# Recognition of a bacterial zinc ribbon protein by a nanobody

The surface covered by this nanobody lay on a putative zinc ribbon domain-containing protein from bacteria, where a loop rich in polar and acidic residues ran into a helix. Structures and outcomes alike were computed from models of the interface, and none was measured.

Target sequence, possibly a single domain: MDTKICQSCAMPMEDVSLMGTNLDGSKNEDYCTYCFQKGEFTSEVTMEEMIEICVPHMVQGGMEESEARKYISNILPTLKAWKDK

Starting nanobody: QVQLVESGGGLVQAGGSLTLSCVASGRTSSIGAMGWFRQAPGKEREFVAAIIWKTGITNYADSVKGRFTISRDDAKNTVYLQMNSLKPEETAVYYCAAMYSWLGWDDEDFYYYWGQGTQVTVSS

Folding the sequences together gives this model.
């Protein structure tokens, strides 16, 4: 429960190497390296597009596709990047 | 929606050079990374190179390191693949592809948009 999750894609960041980077090169504790580099998001995506990013990786990790879609669809709206949307 | 169009393919002698281009259009701000894949006759499509759109960080298949260079022109929404010291076994259809992120950028299964491909033929 103390493991931080990426506030954009919900990826667990159990290792500092998974954390994104701020403009000054320091680690960002809110967003993972795949979402956030050098103080910017790596791409400008909608929540629907973020679901399509996440689902294939969750399926590759062994989760059934419909279950993966339900999980990620329920989580994303609660995250910092998406709350006001 | 993102559309990708490759160009620059053709016939070249072994040891020669060729530059491929891929022009992206549509909602290009959604692109996190772009890559090149190739498929030789009778083989599975394989990763060649990729570039993170905003940072310019690159990744190459081991077989092409030091000979191929991927680059981008931000103003033209274009990705290039400069191929030097070409070998006959690099004869293939080369595909440009785009993905929203860069996690898994050497795996074709994570690329959502694809061009139609451009033929490269390297004669011995």
């Amino acid at each position: 429960m103390d493991t931080k999750i990426c506030q954009s894609c919900a990826m667990p960041m159990e290792d500092v190497s998974l954390m994104g980077t701020n403009l000054d090169g320091s680690k960002n504790e809110d967003y993972c390296t795949y979402c956030f580099q050098k103080g910017e998001f790596t791409s400008e995506v909608t929540m629907e597009e973020m679901i399509e990013i996440c689902v294939p990786h969750m399926v590759q990790g062994g989760m059934e596709e419909s279950e993966a879609r339900k999980y990620i669809s329920n989580i994303l709206p609660t995250l910092k990047a998406w709350k006001d949307k | 929606q993102v559309q990708l169009v490759e160009s620059g393919g053709g016939l070249v002698q072994a040891g020669g050079s060729l530059t491929l281009s891929c022009v992206a259009s549509g909602r290009t701000s959604s692109i996190g990374a772009m890559g090149w894949f190739r498929q030789a006759p009778g083989k599975e499509r394989e990763f060649v190179a990729a570039i993170i759109w905003k940072t310019g960080i690159t990744n190459y298949a081991d077989s092409v390191k030091g000979r191929f260079t991927i680059s981008r022109d931000d103003a033209k929404n274009t990705v290039y693949l400069q191929m030097n010291s070409l070998k006959p076994e690099e004869t293939a259809v080369y595909y440009c592809a785009a993905m929203y992120s860069w996690l898994g950028w050497d795996d074709e299964d994570f690329y959502y948009y694809w061009g139609q491909g451009t033929q490269v033929t390297v004669s011995s």

Residues are numbered sequentially along each chain, without an antibody numbering scheme. At the outset, the binder's CDR1 lay by target E44 and E49, and its CDR2 met the loop from Q37 to T42. CDR3 spanned target Y34 and the helix from E49 to Q60. Each step edited the binder and was compared with the parent sequence, meaning the best design up to that point.

## Step 1. S30N and F110V

S30N with F110V yielded a binder predicted to grip the target far less firmly than the parent sequence, and no reliable pose emerged. In CDR1, S30 had only grazed target S43, E44, V45 and E49. In CDR3, F110 had rested on target P56, H57 and Q60. Valine may have been too short to replace that ring, or asparagine may have crowded the loop.

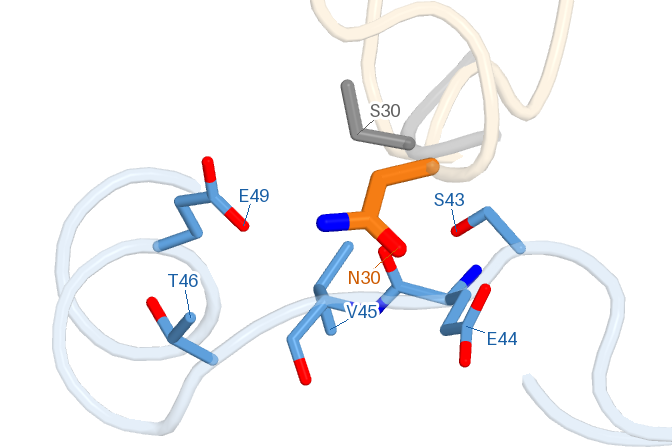
S30N laid onto the parent pose near target S43, E44, V45 and E49, with the old side chain gray, the new one orange and target residues blue. Only one of the repeated predictions is pictured each time, with dashes for its possible hydrogen bonds; the text goes by what most predictions agree on, which may be fewer bonds.

## Step 2. L103Q and F110Y

Following L103Q and F110Y, the complex showed improved predicted binding. Q103 packed against target Y34 and H57 as leucine had, although the backbone hydrogen bond to H57 disappeared. Y110 kept a ring against target P56 and H57 and now formed a hydrogen bond with Q60. Both edits added polarity while preserving reach, which plausibly suited these partly polar neighbors. The pair entered the parent sequence, their separate contributions unknown.

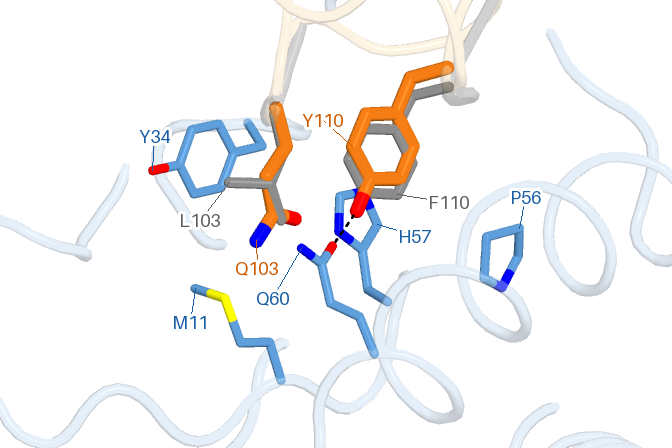
L103Q and F110Y with target Y34, P56, H57 and Q60.

## Step 3. S29K

For S29K, the affinity prediction was no real departure from the parent sequence, which was retained. Lysine, like serine, lay against target E44 and shared a backbone-to-backbone hydrogen bond with it. That bond needs no particular side chain, and the new positive charge formed no salt bridge here.

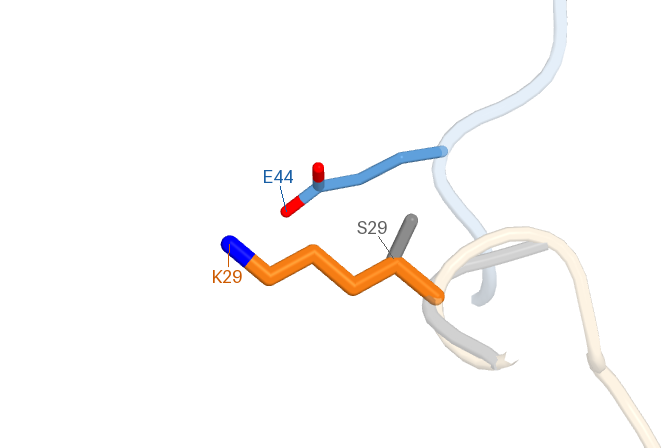
S29K beside target E44.

## Step 4. S29H and Q103S

With S29H and Q103S swapped in, the nanobody ended up a much weaker binder in the prediction, lacking any dependable placement. Position 29 had already accepted a large side chain beside target E44. Suspicion therefore fell more on S103, probably too short to cover target Y34 and H57, though histidine was not cleared.

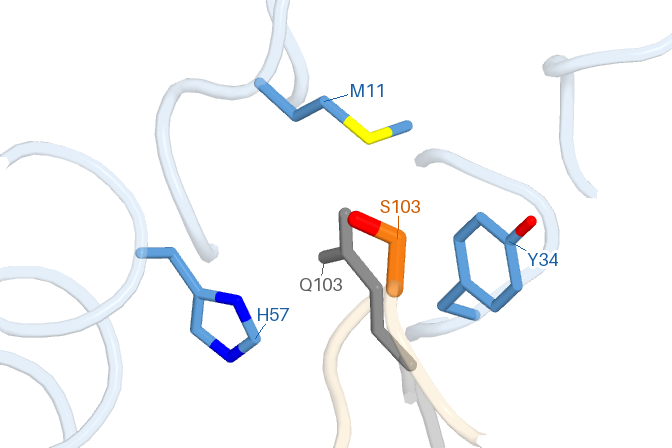
Q103S near target M11, Y34 and H57.

## Step 5. W102R and Q103P

After W102R and Q103P, the computed affinity was far lower, and the binder's position became uncertain. W102 had hydrogen-bonded to the backbone of target T33 and spread its indole over the neighborhood of Y34. Arginine substituted a flexible, charged chain for that broad ring, while proline constrained the adjacent CDR3 backbone. Either could have disturbed the fit.

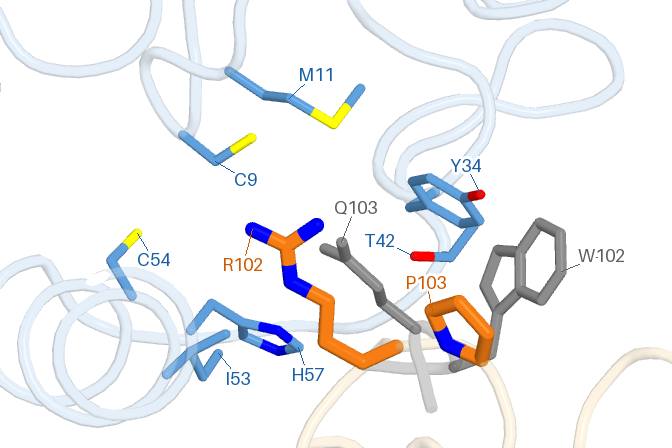
W102R and Q103P among target M11, Y34, T42, I53 and H57.

## Step 6. Q103P

Q103P alone gave a binder predicted to hold the target far less firmly, again without a credible pose. Proline lacks a backbone NH and the reach of glutamine, so it probably distorted CDR3 or gave up the packing on target Y34 and H57. Since this edit sufficed for a large loss, step 5 said little about W102R.

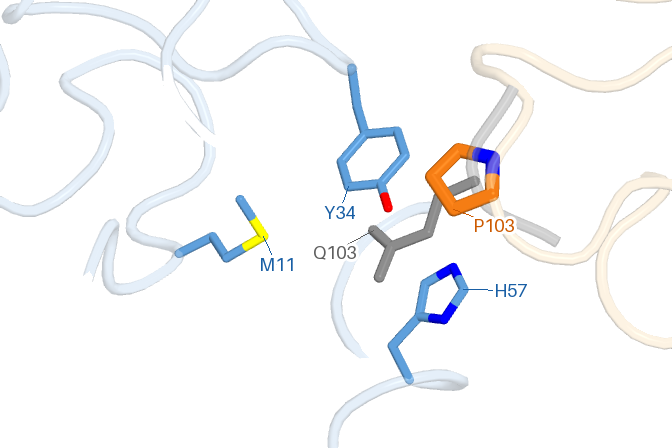
Q103P near target M11, Y34 and H57.

## Step 7. R27S, S30A, G32E and S101A

Following R27S, S30A, G32E and S101A, modelled binding was severely impaired, with no settled arrangement of the complex. R27 had formed a salt bridge with target E49 and a hydrogen bond to the backbone of E44, and serine could not supply its charge or length. G32E put an acid near target T42 and S43, on an already acidic surface. The alanines removed hydroxyls from S30, at the rim, and S101, against target I53. Poorer charge complementarity was a plausible cause, but no edit was isolated.

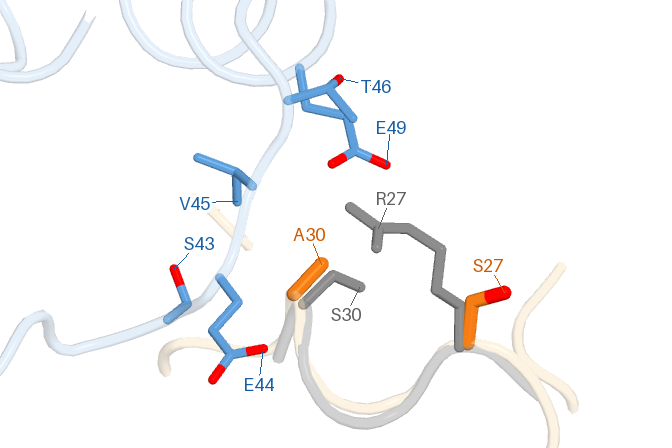
R27S and S30A laid onto the parent pose near target E44, V45 and E49.

## Step 8. T55N

The predicted affinity of T55N was about level with that of the parent sequence, so threonine stayed. In CDR2, T55 had hydrogen-bonded to target Q37 and packed against Q37 and K38. Asparagine kept the bond and shed the packing, suggesting that the packing contributed little.

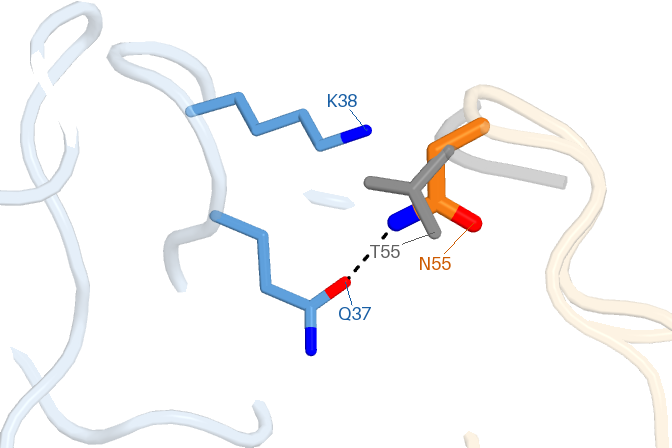
T55N beside target Q37 and K38.

## Step 9. S30A and Q103V

Swapping in S30A and Q103V left a far weaker predicted binder that could not be placed with confidence. Valine branches close to the backbone and may not have reached target Y34 and H57 as leucine and glutamine had. The loss of the S30 hydroxyl near target E44 and E49 remained an alternative explanation.

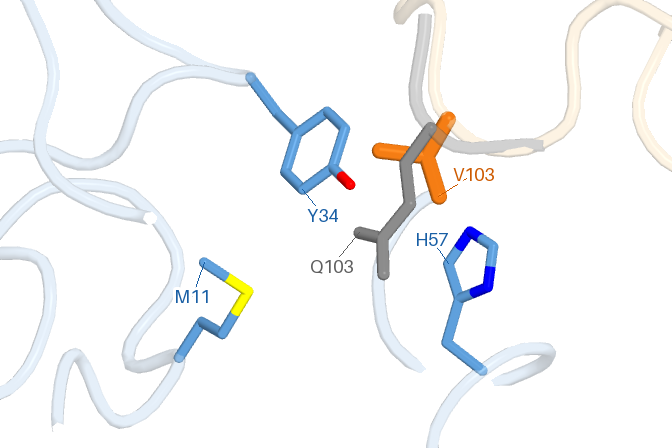
Q103V near target M11, Y34 and H57.

## Step 10. S29K, I52M, D107N and Y112L

After S29K, I52M, D107N and Y112L, the predicted affinity was higher, and all four edits joined the parent sequence. K29 kept the existing contacts with target E44. In CDR2, M52 brushed target T42 as well as Q37. Position 107 in CDR3 made no lasting contact before or after, while L112 gave up the tyrosine's packing and hydrogen bond at target E52.

Elsewhere, binder W102 gained a hydrogen bond to the backbone of target Y34 and packing on T42, and R27 packed against target E49. Binder T55 lost its packing on target Q37 and K38. A better-seated tryptophan may have helped, as may the more positive net charge from S29K and D107N. No single edit could be credited, and S29K alone had been neutral.

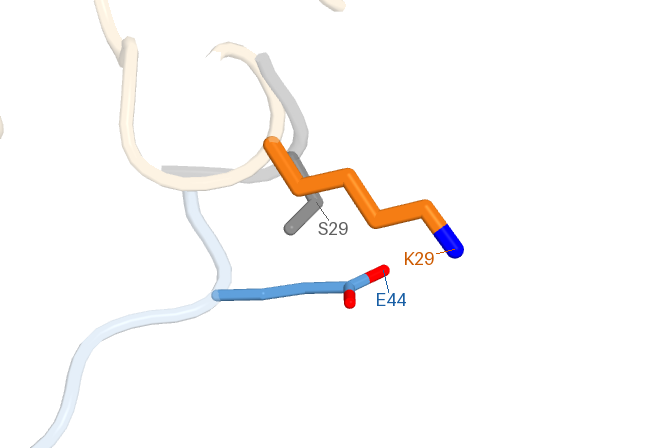
S29K next to target E44.

## Step 11. K29Q, I31N, S101V and Y110H

K29Q, I31N, S101V and Y110H yielded a binder expected to grip far less firmly, with no trustworthy pose. K29Q removed a positive charge beside target E44, and I31N made a residue near target T42 and S43 polar. S101V added a branch against target I53. Y110H shortened a side chain that packed on target P56 and H57 and by now hydrogen-bonded to H57. Their effects could not be separated.

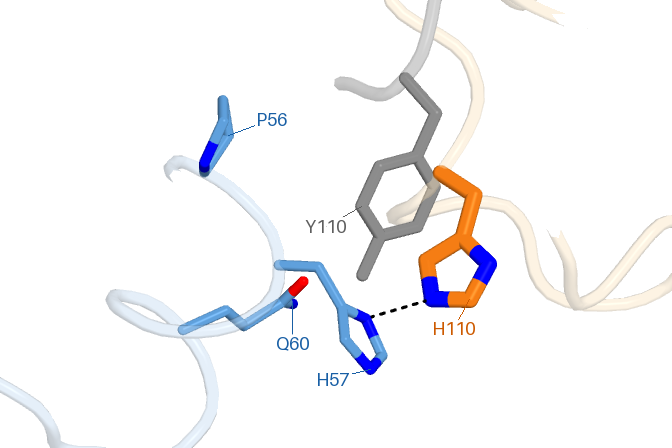
Y110H with target P56, H57 and Q60.

## Step 12. T55Y

Following T55Y, the complex showed impaired predicted binding, and the edit was dropped. T55 had by then only skimmed target Q37, whereas tyrosine bonded to its backbone and packed on Q37 and K38. Binder K29 also gained a salt bridge to target E44, and M52 packed on target T42. However, binder W102 lost its hydrogen bond and packing with target T33. The gains at the rim apparently did not repay this disturbance of the tryptophan.

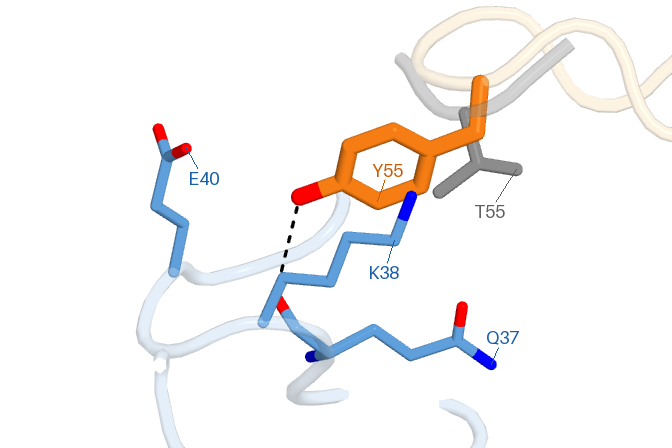
T55Y beside target Q37, K38 and E40.

## Step 13. S30F and L112R

For S30F with L112R, the prediction was a steep decline in affinity from the parent sequence, and the pose was unresolved. Phenylalanine may have been too bulky where serine skirted target S43 to V45 and E49. Arginine replaced a leucine that lay loosely by target E52, and any attraction to that acid did not rescue the pair.

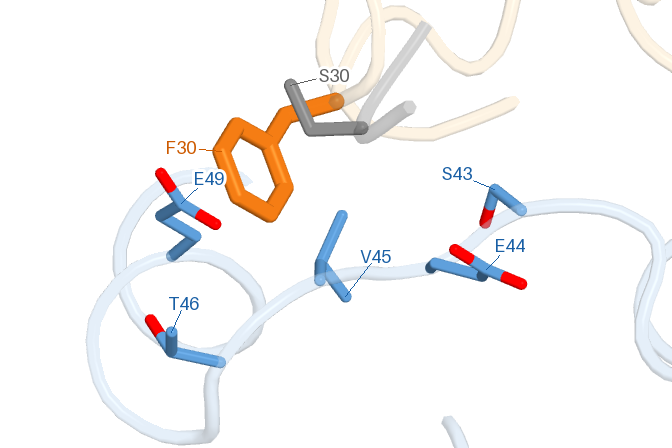
S30F laid onto the parent pose near target S43, E44, V45 and E49.

## Step 14. K54R and Y100K

With K54R and Y100K swapped in, the modelled binder ended up much weaker and had no well-defined position. K54 had bonded to the backbone of target F41 and packed on T42. Arginine kept its charge but changed its geometry. Y100 had covered target V45, E49 and I53 while its backbone bonded to target S43. Lysine could in principle pair with E49, but probably made a poor substitute for a ring over the two hydrophobic residues. Either edit could have been responsible.

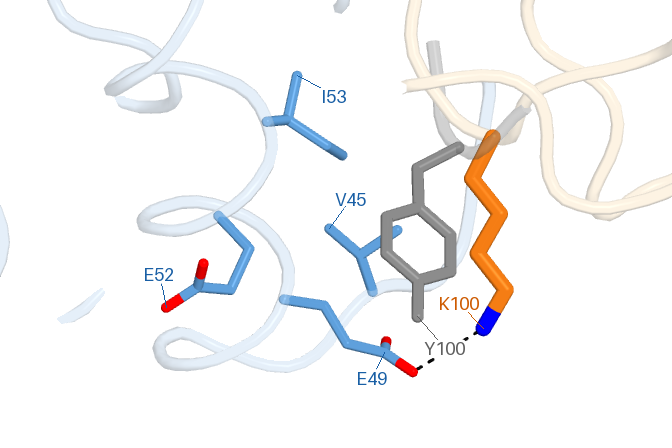
Y100K with target V45, E49, E52 and I53.

## Step 15. Y100H

After Y100H, the computed affinity was higher, and histidine was carried into the parent sequence. It preserved the backbone hydrogen bond to target S43 and the packing on V45, E49 and I53. Meanwhile, binder R27 lost its packing on target E49, and Y110 lost its hydrogen bond to target H57. The contacts did not explain the gain, although a smaller, polar ring may have fitted this mixed acidic and hydrophobic patch more comfortably.

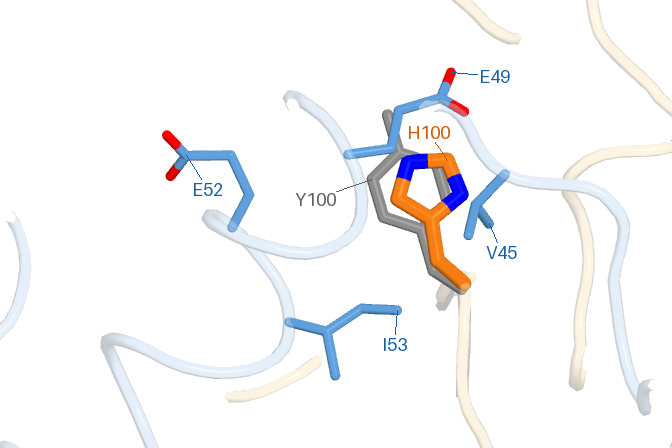
Y100H with target V45, E49, E52 and I53.

## Step 16. G32T and G104L

G32T with G104L produced a binder predicted to hold far less firmly, and no convincing pose was found. G32 had lain lightly against target T42 and S43, while G104 in CDR3 had no persistent target contact. Glycine permits tight spacing and unusual backbone angles, so either replacement may have altered a loop's shape.

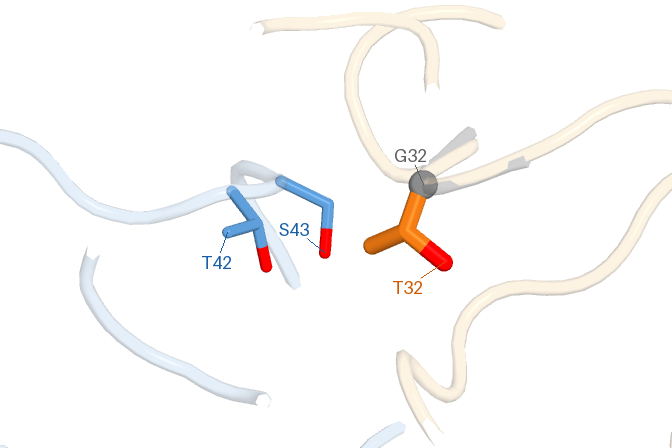
G32T laid onto the parent pose near target T42 and S43.

## Step 17. I31V

Following I31V, predicted binding was essentially unchanged, and the parent sequence kept isoleucine. Both branched, hydrophobic side chains made only glancing contact with target T42 and S43, so the missing methyl group apparently mattered little.

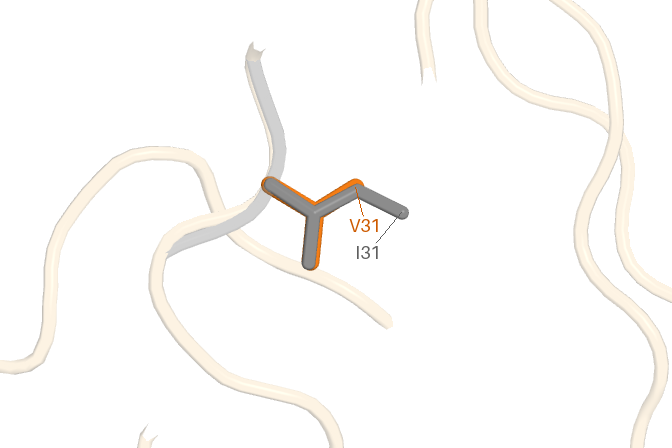
I31V, with no target residue close enough to be drawn.

## Step 18. S30N and G104N

The affinity predicted for S30N with G104N fell far below that of the parent sequence, with no reliable binding arrangement. Asparagine enlarged position 30 near target E44 and E49 and replaced the CDR3 glycine, which had no regular target partner. Every variant altering either position had fared badly, but always with other edits present, so the need for these small residues remained an inference.

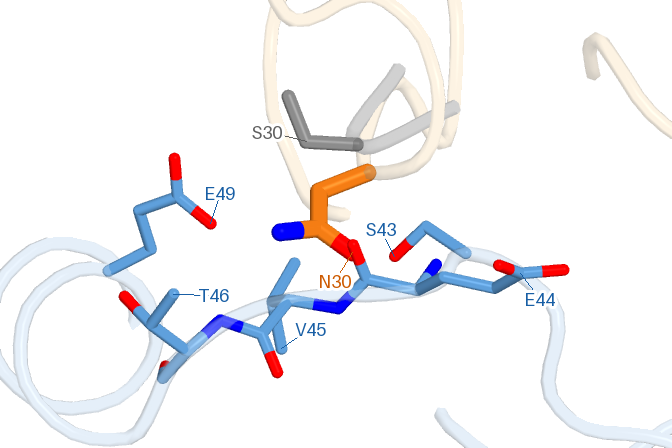
S30N laid onto the parent pose near target S43, E44, V45 and E49.

## Step 19. S101N

Swapping in S101N made a weaker predicted binder, and serine was retained. Asparagine kept the packing on target I53 and reached Y34 as well. Its neighbor W102, however, lost the hydrogen bond to the backbone of target Y34 and the packing on T42, and binder K54 lost a salt bridge to target E44. The larger side chain seemed to have gained its contact by displacing more useful ones.

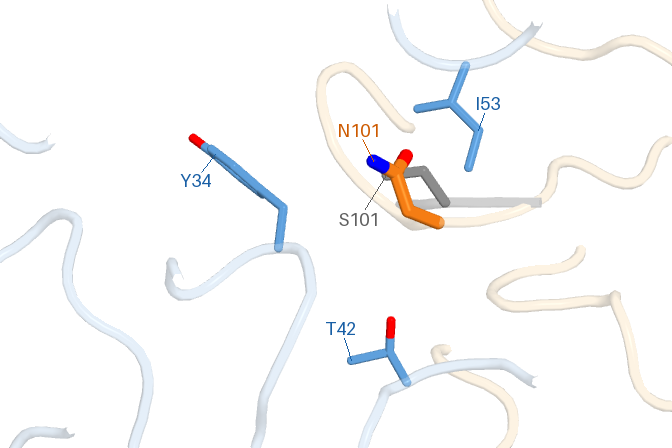
S101N among target Y34, T42 and I53.

## The resulting design

The best design was the one from step 15, carrying S29K, I52M, Y100H, L103Q, D107N, F110Y and Y112L. It had a confidently modelled interface and was predicted to bind far better than the starting nanobody.

Final nanobody: QVQLVESGGGLVQAGGSLTLSCVASGRTKSIGAMGWFRQAPGKEREFVAAIMWKTGITNYADSVKGRFTISRDDAKNTVYLQMNSLKPEETAVYYCAAMHSWQGWDNEDYYLYWGQGTQVTVSS

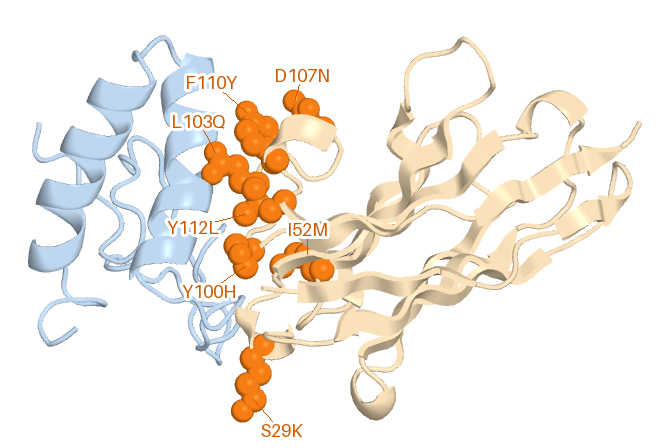
The whole final complex, with the target pale blue, the binder pale orange and side chains that differ from the start shown as orange spheres.

## What the target wanted from a binder

The predictions favored an interface built around CDR3. Binder W102 lay on target T33, Y34 and T42 and bonded to the backbones of T33 and Y34, and both single edits that loosened it lowered predicted binding. Beside it, position 101 did better with serine than with the larger asparagine. Position 100 suited a ring over target V45, E49 and I53, preferably histidine. Leucine or glutamine at 103 reached target Y34 and H57, and phenylalanine or tyrosine at 110 covered target P56 and H57, with glutamine and tyrosine the better pair.

Around this core, the favored designs met the target's acids with basic residues: binder R27 paired with E49, and binder K54 with E40 and E44. Position 29 bonded through its backbone and accepted serine or lysine.

The predictions argued most directly against proline at 103, asparagine at 101 and tyrosine at 55. Evidence from combined edits also cautioned against shortening 103 or 110, removing R27, and replacing S30, G32 or G104. Added contacts were not favored when they came at the expense of W102.